Nanobody design against a protein-L-isoaspartate O-methyltransferase

A helical protein surface rich in charged and polar side chains poses a chemical problem: its groups are already well solvated, and a binder has to compensate for the water it displaces. The surface here belongs to protein-L-isoaspartate O-methyltransferase from Gammaproteobacteria, and the binder is a nanobody (VHH). All structures and effects described are computed by prediction, and none is measured.

Target sequence: MQLEHARQRMIYHQIRPWDVSDNRVLETLASVPRERFVPEQFRELAFADTAIPLPCDQTMLKPVIEGRMLQNLDIRQDNKVLVIGTGSGFLTACVARLGGQVISIDIHRELVEIAAAKLADEQIHNVELRTEDYNDFHASSRFDRILVAGSMPIFDARLPEWLQPGGKLVMITGEAPAMEVELVSRDENSYKREILFETVVQSLENVATPEEFKF

Starting nanobody: QVQLVETGGGLVQAGGSLRLSCAASGSTFSIAIIGWFRQAPGKEREFVATIWWDGLLPYYADSVKGRFTISRDNGKNMVYLQMHSLKPEDTAIYYCAAEDVSSADEEDGFDYWGQGTQVTVSS

Structure prediction before any mutation:
């Protein structure tokens, strides 16, 4: 099967049936070559319904999770967007196609360097990549959208403070076996949390954990 | 079941144009992706173009990009392949093929095939 046909089947059979109907998101997923963001030894799994291994003991999100997060975030062309957890660079590339200005951060320098090369190869130039722990990140201006590409056991109330009024973020909270993907919408000085769906994904590093036992 | 019938093949000179049609009948609501394949004598069947049944996301093989256009007629169960700037290497039997909405785990994903229509491009 040719890679382009496999991409179309991933979108139609894995992503669209799970309430991903926004044509902008579907077209973005069709135009960003996911297989080029997957490590070469796993390239034949690029369109599989699975979490793909990355360097640094990290993983890519499943395609369906990526599609649902992108749709619910509702990125617009003039948006300034923060991506926390660059990973492979695939979600960053999708965000860059949908939005205007993107900052993408990852604690792992190796991942950031690989993603930078992949983005350059794809002629994606509206992304600033940084090797940074999100706990040390300083938001010099607020964002229209924030995407958190890994889970956090405890909701981090700092993230909504980095949004513009009217801004949105999508994040994943909780611990296995039941984590919740959430949409957080900011108004003037408040925000609301809306549960979108349940999943299990790899945690971000250096995130707050419950005070009780860590196992 | 879905039945697919191709028409519009024929003999054409190099540089010429043809339009192929694929009529779908039966349980067409079950079609997810539909498109065209071709097979030249002594060669493997190769992908030409696909489109989602609702008209979104046309996609083309590199060998035909810019020369062929796939389209779907809204309100009719027809898919078209408009071919321009035809070359002798485009000579093949052209098949219409469709994927069922339920075929997510099949290797090729194409469940229904037409009988094919011959396109011959002479120099």
């Amino acid at each position: 099967m040719q890679l382009e046909h496999a991409r179309q089947r991933m979108i139609y059979h894995q992503i669209r049936p799970w309430d991903v109907s926004d044509n902008r998101v579907l077209e973005t997923l069709a135009s960003v070559p996911r297989e080029r963001f997957v490590p070469e030894q796993f390239r034949e799994l690029a369109f599989a319904d699975t979490a793909i291994p990355l360097p640094c003991d990290q993983t890519m999100l499943k395609p369906v999770i990526e599609g649902r997060m992108l749709q619910n975030l509702d990125i617009r062309q003039d948006n300034k967007v923060l991506v926390i957890g660059t990973g492979s660079g695939f979600l960053t590339a999708c965000v860059a196609r949908l939005g205007g200005q993107v900052i993408s951060i990852d604690i792992h320098r190796e991942l950031v360097e690989i993603a930078a090369a992949k983005l350059a190869d794809e002629q994606i130039h509206n992304v600033e990549l940084r090797t940074e722990d999100y706990n040390d990140f300083h938001a010099s201006s607020r964002f229209d959208r924030i995407l958190v590409a890994g889970s956090m056991p405890i909701f981090d109330a700092r993230l909504p403070e980095w949004l513009q009024p009217g801004g949105k973020l999508v994040m994943i909270t909780g611990e296995a076996p039941a984590m919740e993907v959430e949409l957080v919408s900011r108004d003037e000085n408040s925000y609301k949390r809306e549960i979108l769906f349940e999943t299990v994904v790899q945690s971000l590093e250096n995130v707050a954990t419950p005070e009780e036992f860590k196992f | 079941q879905v039945q697919l019938v191709e028409t519009g093949g024929g003999l054409v000179q190099a540089g010429g144009s043809l339009r192929l049609s694929c009529a779908a009948s039966g349980s067409t609501f079950s079609i997810a992706i539909i498109g065209w394949f071709r097979q030249a004598p002594g060669k493997e069947r190769e992908f030409v173009a696909t489109i989602w049944w609702d008209g979104l996301l046309p996609y083309y093989a590199d060998s035909v990009k810019g020369r062929f256009t796939i389209s779907r007629d809204n309100g009719k169960n027809m898919v078209y392949l408009q071919m321009h700037s035809l070359k002798p290497e485009d000579t093949a039997i052209y098949y219409c093929a469709a994927e069922d909405v339920s075929s997510a785990d099949e290797e090729d994903g194409f469940d229904y095939w037409g009988q094919g229509t011959q396109v011959t491009v002479s120099s």

Numbering is sequential along each chain, with no antibody scheme applied. Edits always refer to the binder. The starting design has no reliably predicted placement on the target and serves as the initial best design so far.

L57I, in CDR2, is predicted to bind more weakly than the start. The edit moves a methyl branch closer to the backbone, but neither design is placed reliably, so contacts cannot explain the difference.

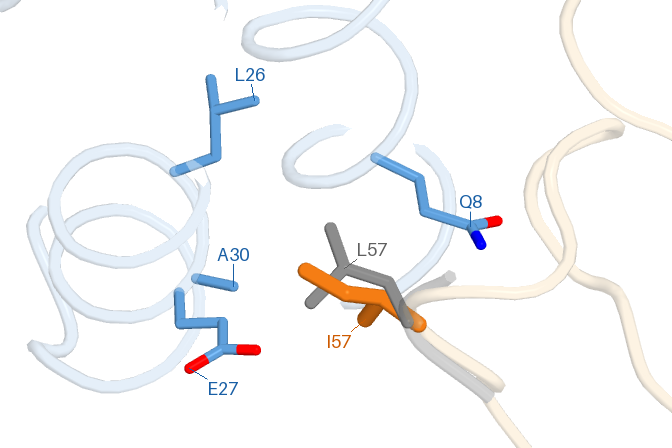
L57I near target Q8, L26, E27 and A30, with the old side chain gray, the new one orange and target residues blue. Dashes in these pictures mark polar contacts in a single prediction; the text follows the consensus of the predictions, so the two can differ.

D54Y + E99P + D108E also gives weaker predicted binding than the start. It removes a negative charge from CDR2, trades another for a rigid proline in CDR3 and lengthens an acidic CDR3 side chain. The placement remains uncertain, and no single edit can be blamed.

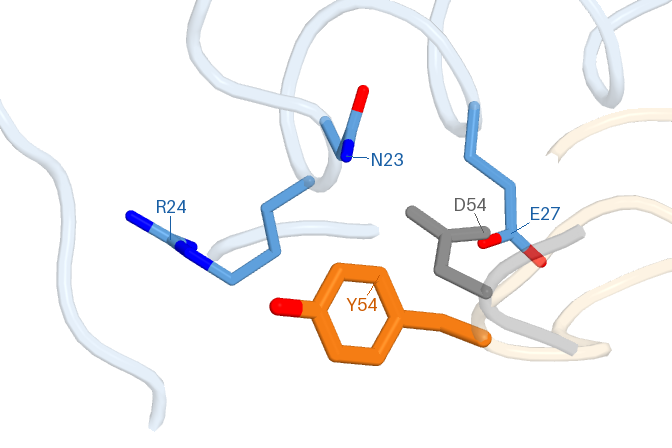
D54Y near target N23, R24 and E27, with the old binder laid onto the new pose.

W52F + Y59L + F110L is predicted to bind much more tightly and becomes the best design so far. The nanobody now has a well-defined position. In CDR2, F52 lies against target Q8, I11, Y12 and R16, while L59 meets Q8. In CDR3, L110 rests on target H5. Each edit shrinks an aromatic side chain, which may let the binder approach the helix more closely, though the credit belongs to the group.

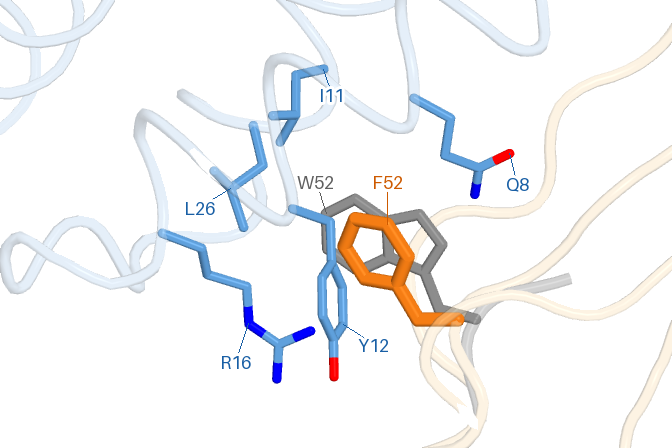
W52F with target Q8, I11, Y12, R16 and L26.

With T50Y, predicted binding is much weaker than for this triple variant. T50 in CDR2 only grazes target Q8, and with tyrosine the model cannot place the binder reliably. There is probably too little room here for a ring.

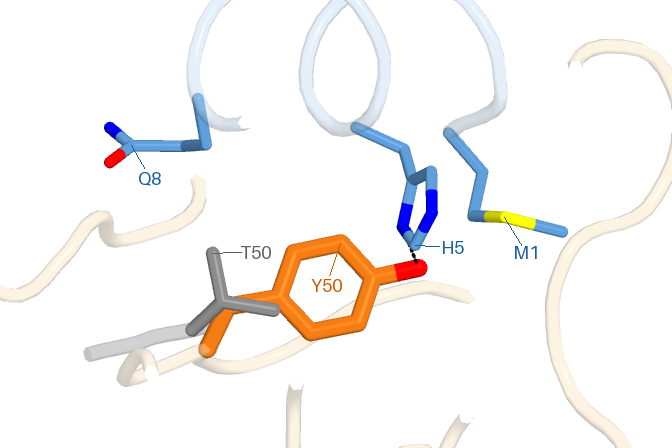
T50Y with target M1, H5 and Q8.

F52M is predicted to bind more weakly. Methionine reaches the same target residues as phenylalanine (Q8, I11, Y12 and R16), but a backbone hydrogen bond between binder R45 and target Q2 disappears. A flat, rigid ring may fill this spot better than a flexible chain.

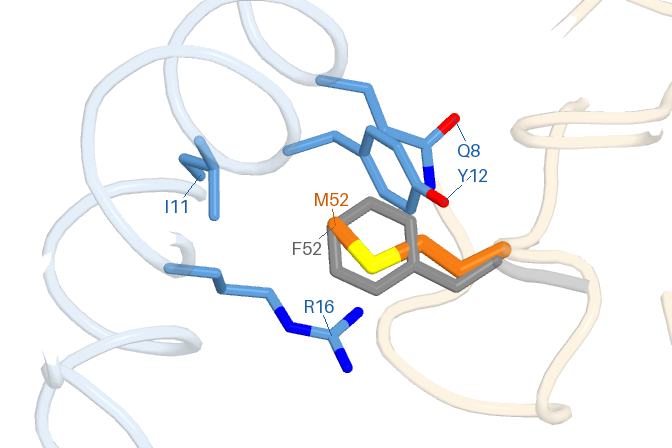
F52M with target Q8, I11, Y12 and R16.

I33R leads to much weaker predicted binding. I33 in CDR1 nestles against target Q8, R9 and Y12, whereas the arginine variant has no dependable pose. The likely difficulty is a long, positive side chain in a close-fitting space beside the target's own R9.

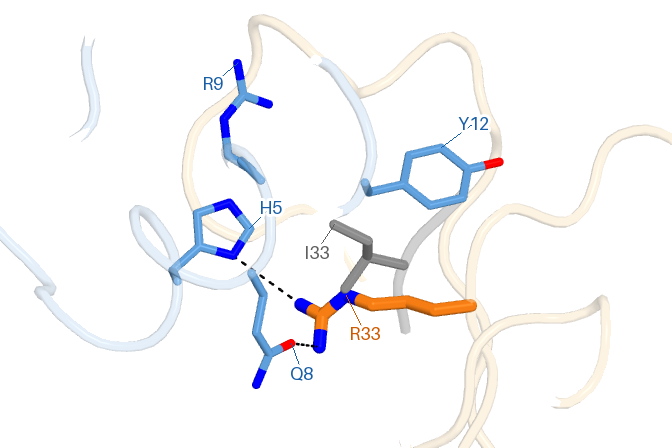
I33R with target H5, Q8, R9 and Y12.

F52Y is predicted to bind much more weakly. It adds only a hydroxyl to the ring that sits among target Q8, I11, Y12 and R16, yet the placement becomes uncertain. The hydroxyl may clash or be buried without a partner. Together with the methionine result, this suggests a spot suited to a nonpolar ring of phenylalanine's size.

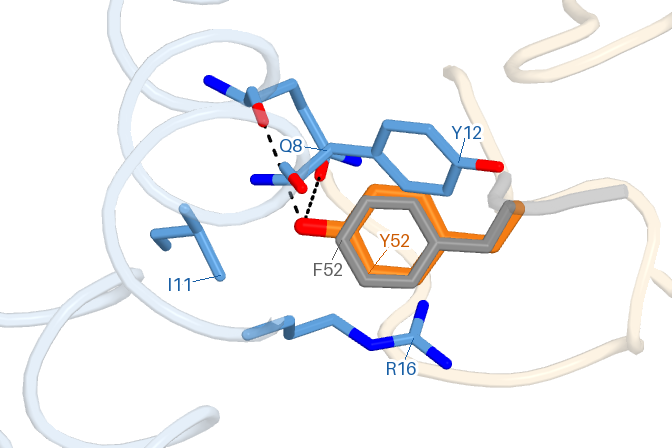
F52Y with target Q8, I11, Y12 and R16.

For E99Y, the prediction is again much weaker binding. E99 in CDR3 lies along target R9, forms a salt bridge with it and hydrogen bonds to target H13. Tyrosine is bulkier and cannot supply the negative charge, which plausibly explains why the variant has no settled position.

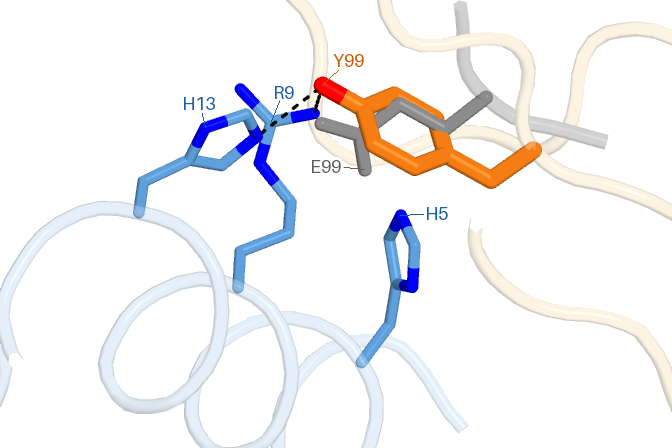
E99Y with target H5, R9 and H13.

I51D + L57I + L59F, all in CDR2, is predicted to bind much more weakly. Before the edits, I51 brushes target Q8 and L59 rests against it, while L57 makes a backbone hydrogen bond to Q8 and contacts target I11, L26, E27 and A30. Afterward no pose is reliable. A charge at a position that usually faces the nanobody core could be responsible, as could the ring at 59, but the effects are not separated.

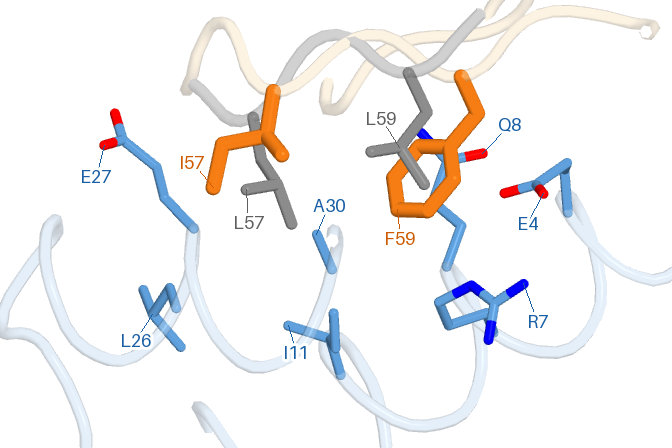
L57I and L59F with target E4, R7, Q8, I11, L26, E27 and A30.

L110I weakens predicted binding. Both isomers touch target H5, and binder F47 gains contact with H5 too, but the backbone hydrogen bonds from binder R45 to target Q2 and from binder A104 to target R9 are lost. Branching nearer the backbone may shift CDR3 and the way the nanobody sits.

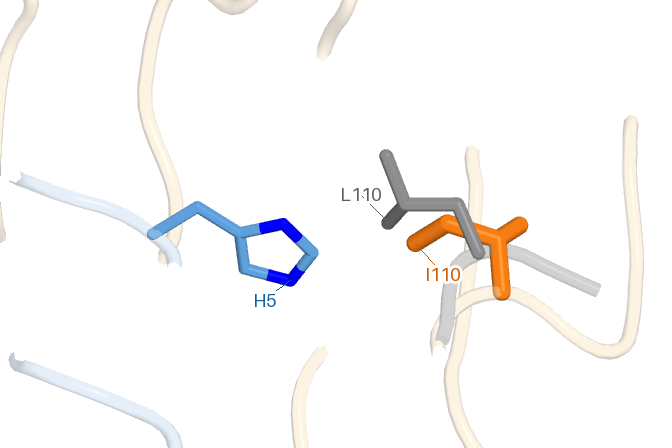
L110I with target H5.

L57I, now made alone on the triple variant, is predicted to bind more tightly and becomes the best design so far. Isoleucine keeps the backbone hydrogen bond to target Q8 and the contact with L26, while giving up I11, E27 and A30. Elsewhere, binder I33 and F47 gain contact with target H5, and binder F37 with target Q2. The benefit may therefore come from a reseating of the whole binder. The same edit was unfavorable in the starting design, so its effect depends on the surrounding sequence.

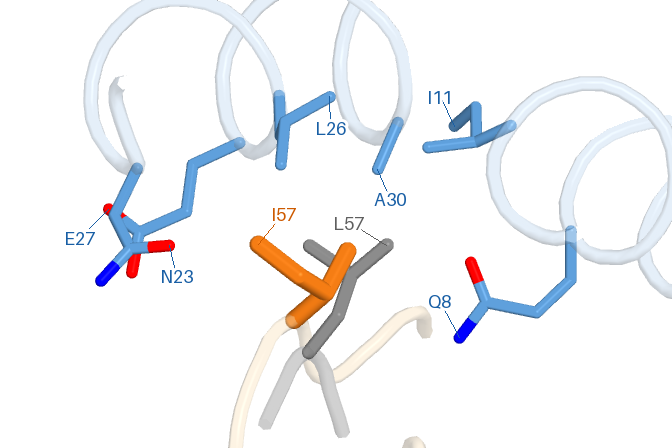
L57I with target Q8, I11, N23, L26, E27 and A30.

E99Y on this new background is predicted to bind much more weakly. Here the glutamate hydrogen bonds to target H5 as well as H13, alongside its salt bridge to R9. Tyrosine once more leaves the pose uncertain, supporting the view that this cluster of target side chains needs an acidic partner.

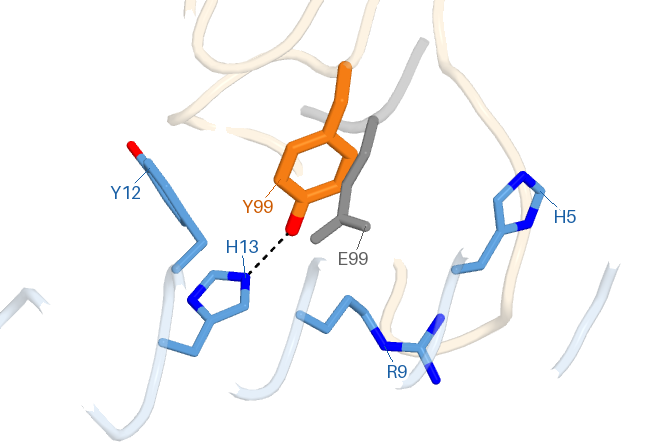
E99Y with target H5, R9, Y12 and H13.

Much weaker binding is also predicted for D54G. D54 in CDR2 forms a salt bridge with target R16, and the glycine variant cannot be placed with confidence. Losing the charge pair is the simplest explanation, although glycine may also loosen the loop.

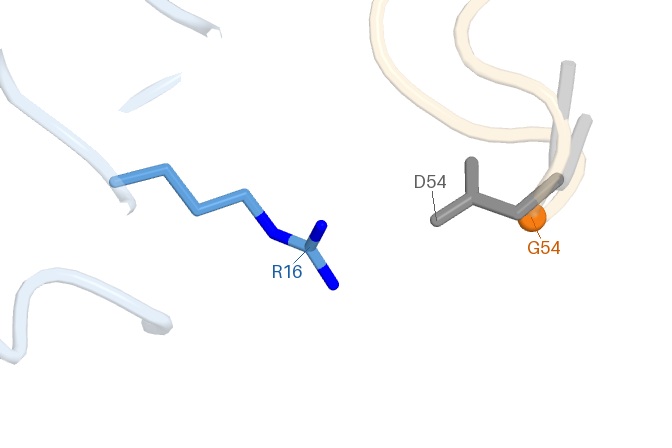
D54G with target R16.

I31F + L59K + S103E is predicted to bind much more weakly, and its position is unresolved. In the best design so far, I31 in CDR1 has no consistent target contact, L59 lies against target E4, R7, Q8 and A30, and S103 in CDR3 makes a backbone hydrogen bond to target R9. Lysine would bring a positive charge near R7, but the other edits could matter as much.

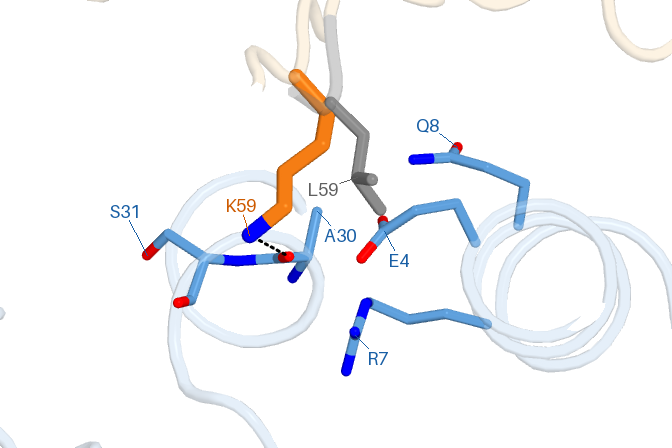
L59K with target E4, R7, Q8, A30 and S31.

T50V makes predicted binding much weaker. T50 touches target H5 and Q8 only lightly, yet exchanging its hydroxyl for a methyl leaves no trustworthy pose. Those light contacts alone do not explain so large an effect. Since valine has nearly the same shape and the larger tyrosine also fares poorly, the position seems to need a side chain that is both small and polar.

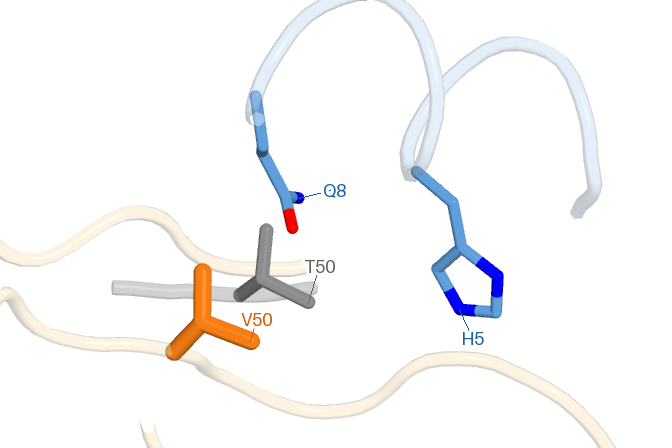
T50V with target H5 and Q8.

D54K + L59K + L110M is predicted to bind much more weakly and has no clear placement. It reverses the charge that pairs with target R16, replaces the leucine lying across target E4, R7, Q8 and A30, and puts a more flexible chain where L110 meets target H5. Repulsion from the arginines is plausible, but no edit is isolated.

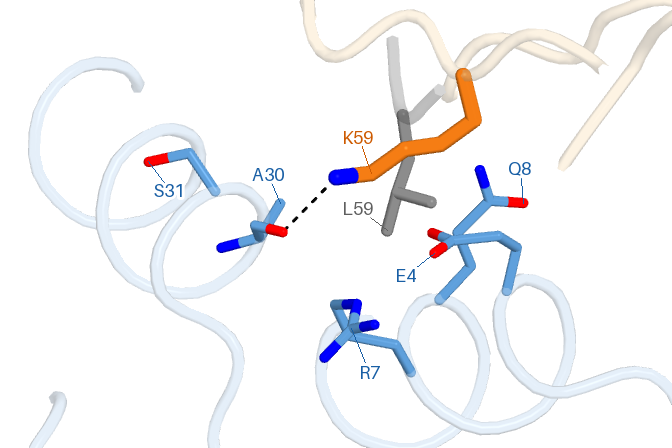
L59K beside target E4, R7, Q8, A30 and S31.

With V101E, the nanobody is predicted to bind more tightly, and this variant becomes the best design so far. V101 in CDR3 only skims target Y12 and H13. The longer glutamate lies against Y12 and hydrogen bonds to it, apparently turning a marginal contact into a specific polar one.

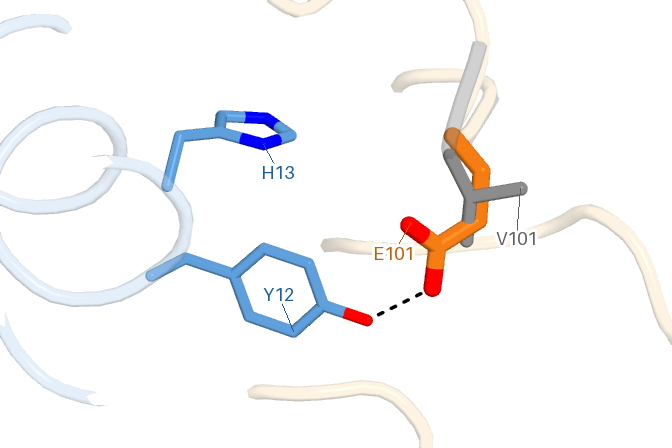
V101E with target Y12 and H13.

A32G is predicted to bind much more weakly. A32 in CDR1 presses against target Y12, which glycine hardly reaches. Binder I57 gains contact with target E27, but L59 loses target R7, E99 loses its hydrogen bond to target H5, and S103 loses its backbone hydrogen bond to target R9. The alanine methyl seems to steady the loop against Y12, with consequences across the interface.

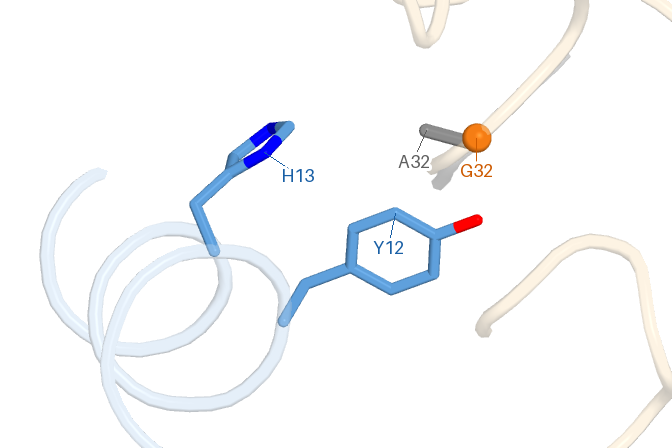
A32G with target Y12 and H13.

The best design overall carries W52F + L57I + Y59L + V101E + F110L. It is predicted to bind much more tightly than the start, with a confidently modelled interface.

Final nanobody: QVQLVETGGGLVQAGGSLRLSCAASGSTFSIAIIGWFRQAPGKEREFVATIFWDGLIPLYADSVKGRFTISRDNGKNMVYLQMHSLKPEDTAIYYCAAEDESSADEEDGLDYWGQGTQVTVSS

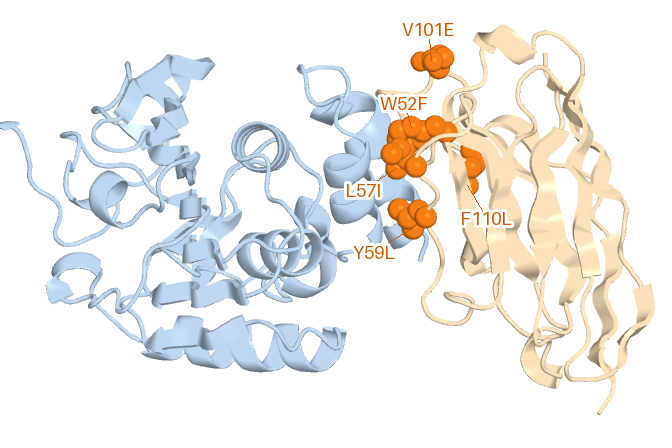
The final complex, with the target pale blue, the binder pale orange and side chains that differ from the start as orange spheres.

On this target, the predictions favor closely fitting nonpolar side chains along the helix from E4 to R16. Binder A32 and I33 meet target Y12, with I33 also covering H5, Q8 and R9. Phenylalanine at binder position 52 fits among target Q8, I11, Y12 and R16. Leucines at 59 and 110, with framework F47, cover the end of the helix around target E4 and H5. Once the pose is established, isoleucine is preferred to leucine at 57, where it contacts target N23 and L26 and makes a backbone hydrogen bond to Q8.

Around these, the predictions favor acidic and small polar partners: binder E99 for target H5, R9 and H13, D54 for R16, E101 for Y12, and T50, which hydrogen bonds to Q8 in the final model. Binder S103, A104 and E106 make backbone hydrogen bonds to target R9. In the framework, D62 pairs with target R36 and K65 bonds to the backbone of target S31, though neither was varied.

The predictions argue against removing the acids at binder positions 54 and 99, placing arginine at 33, or putting a ring or a purely nonpolar side chain at 50. Lysine at 59 is suspect but was tested only in combination. Even conservative edits call for care, since F52Y, F52M, L110I and A32G all weaken predicted binding.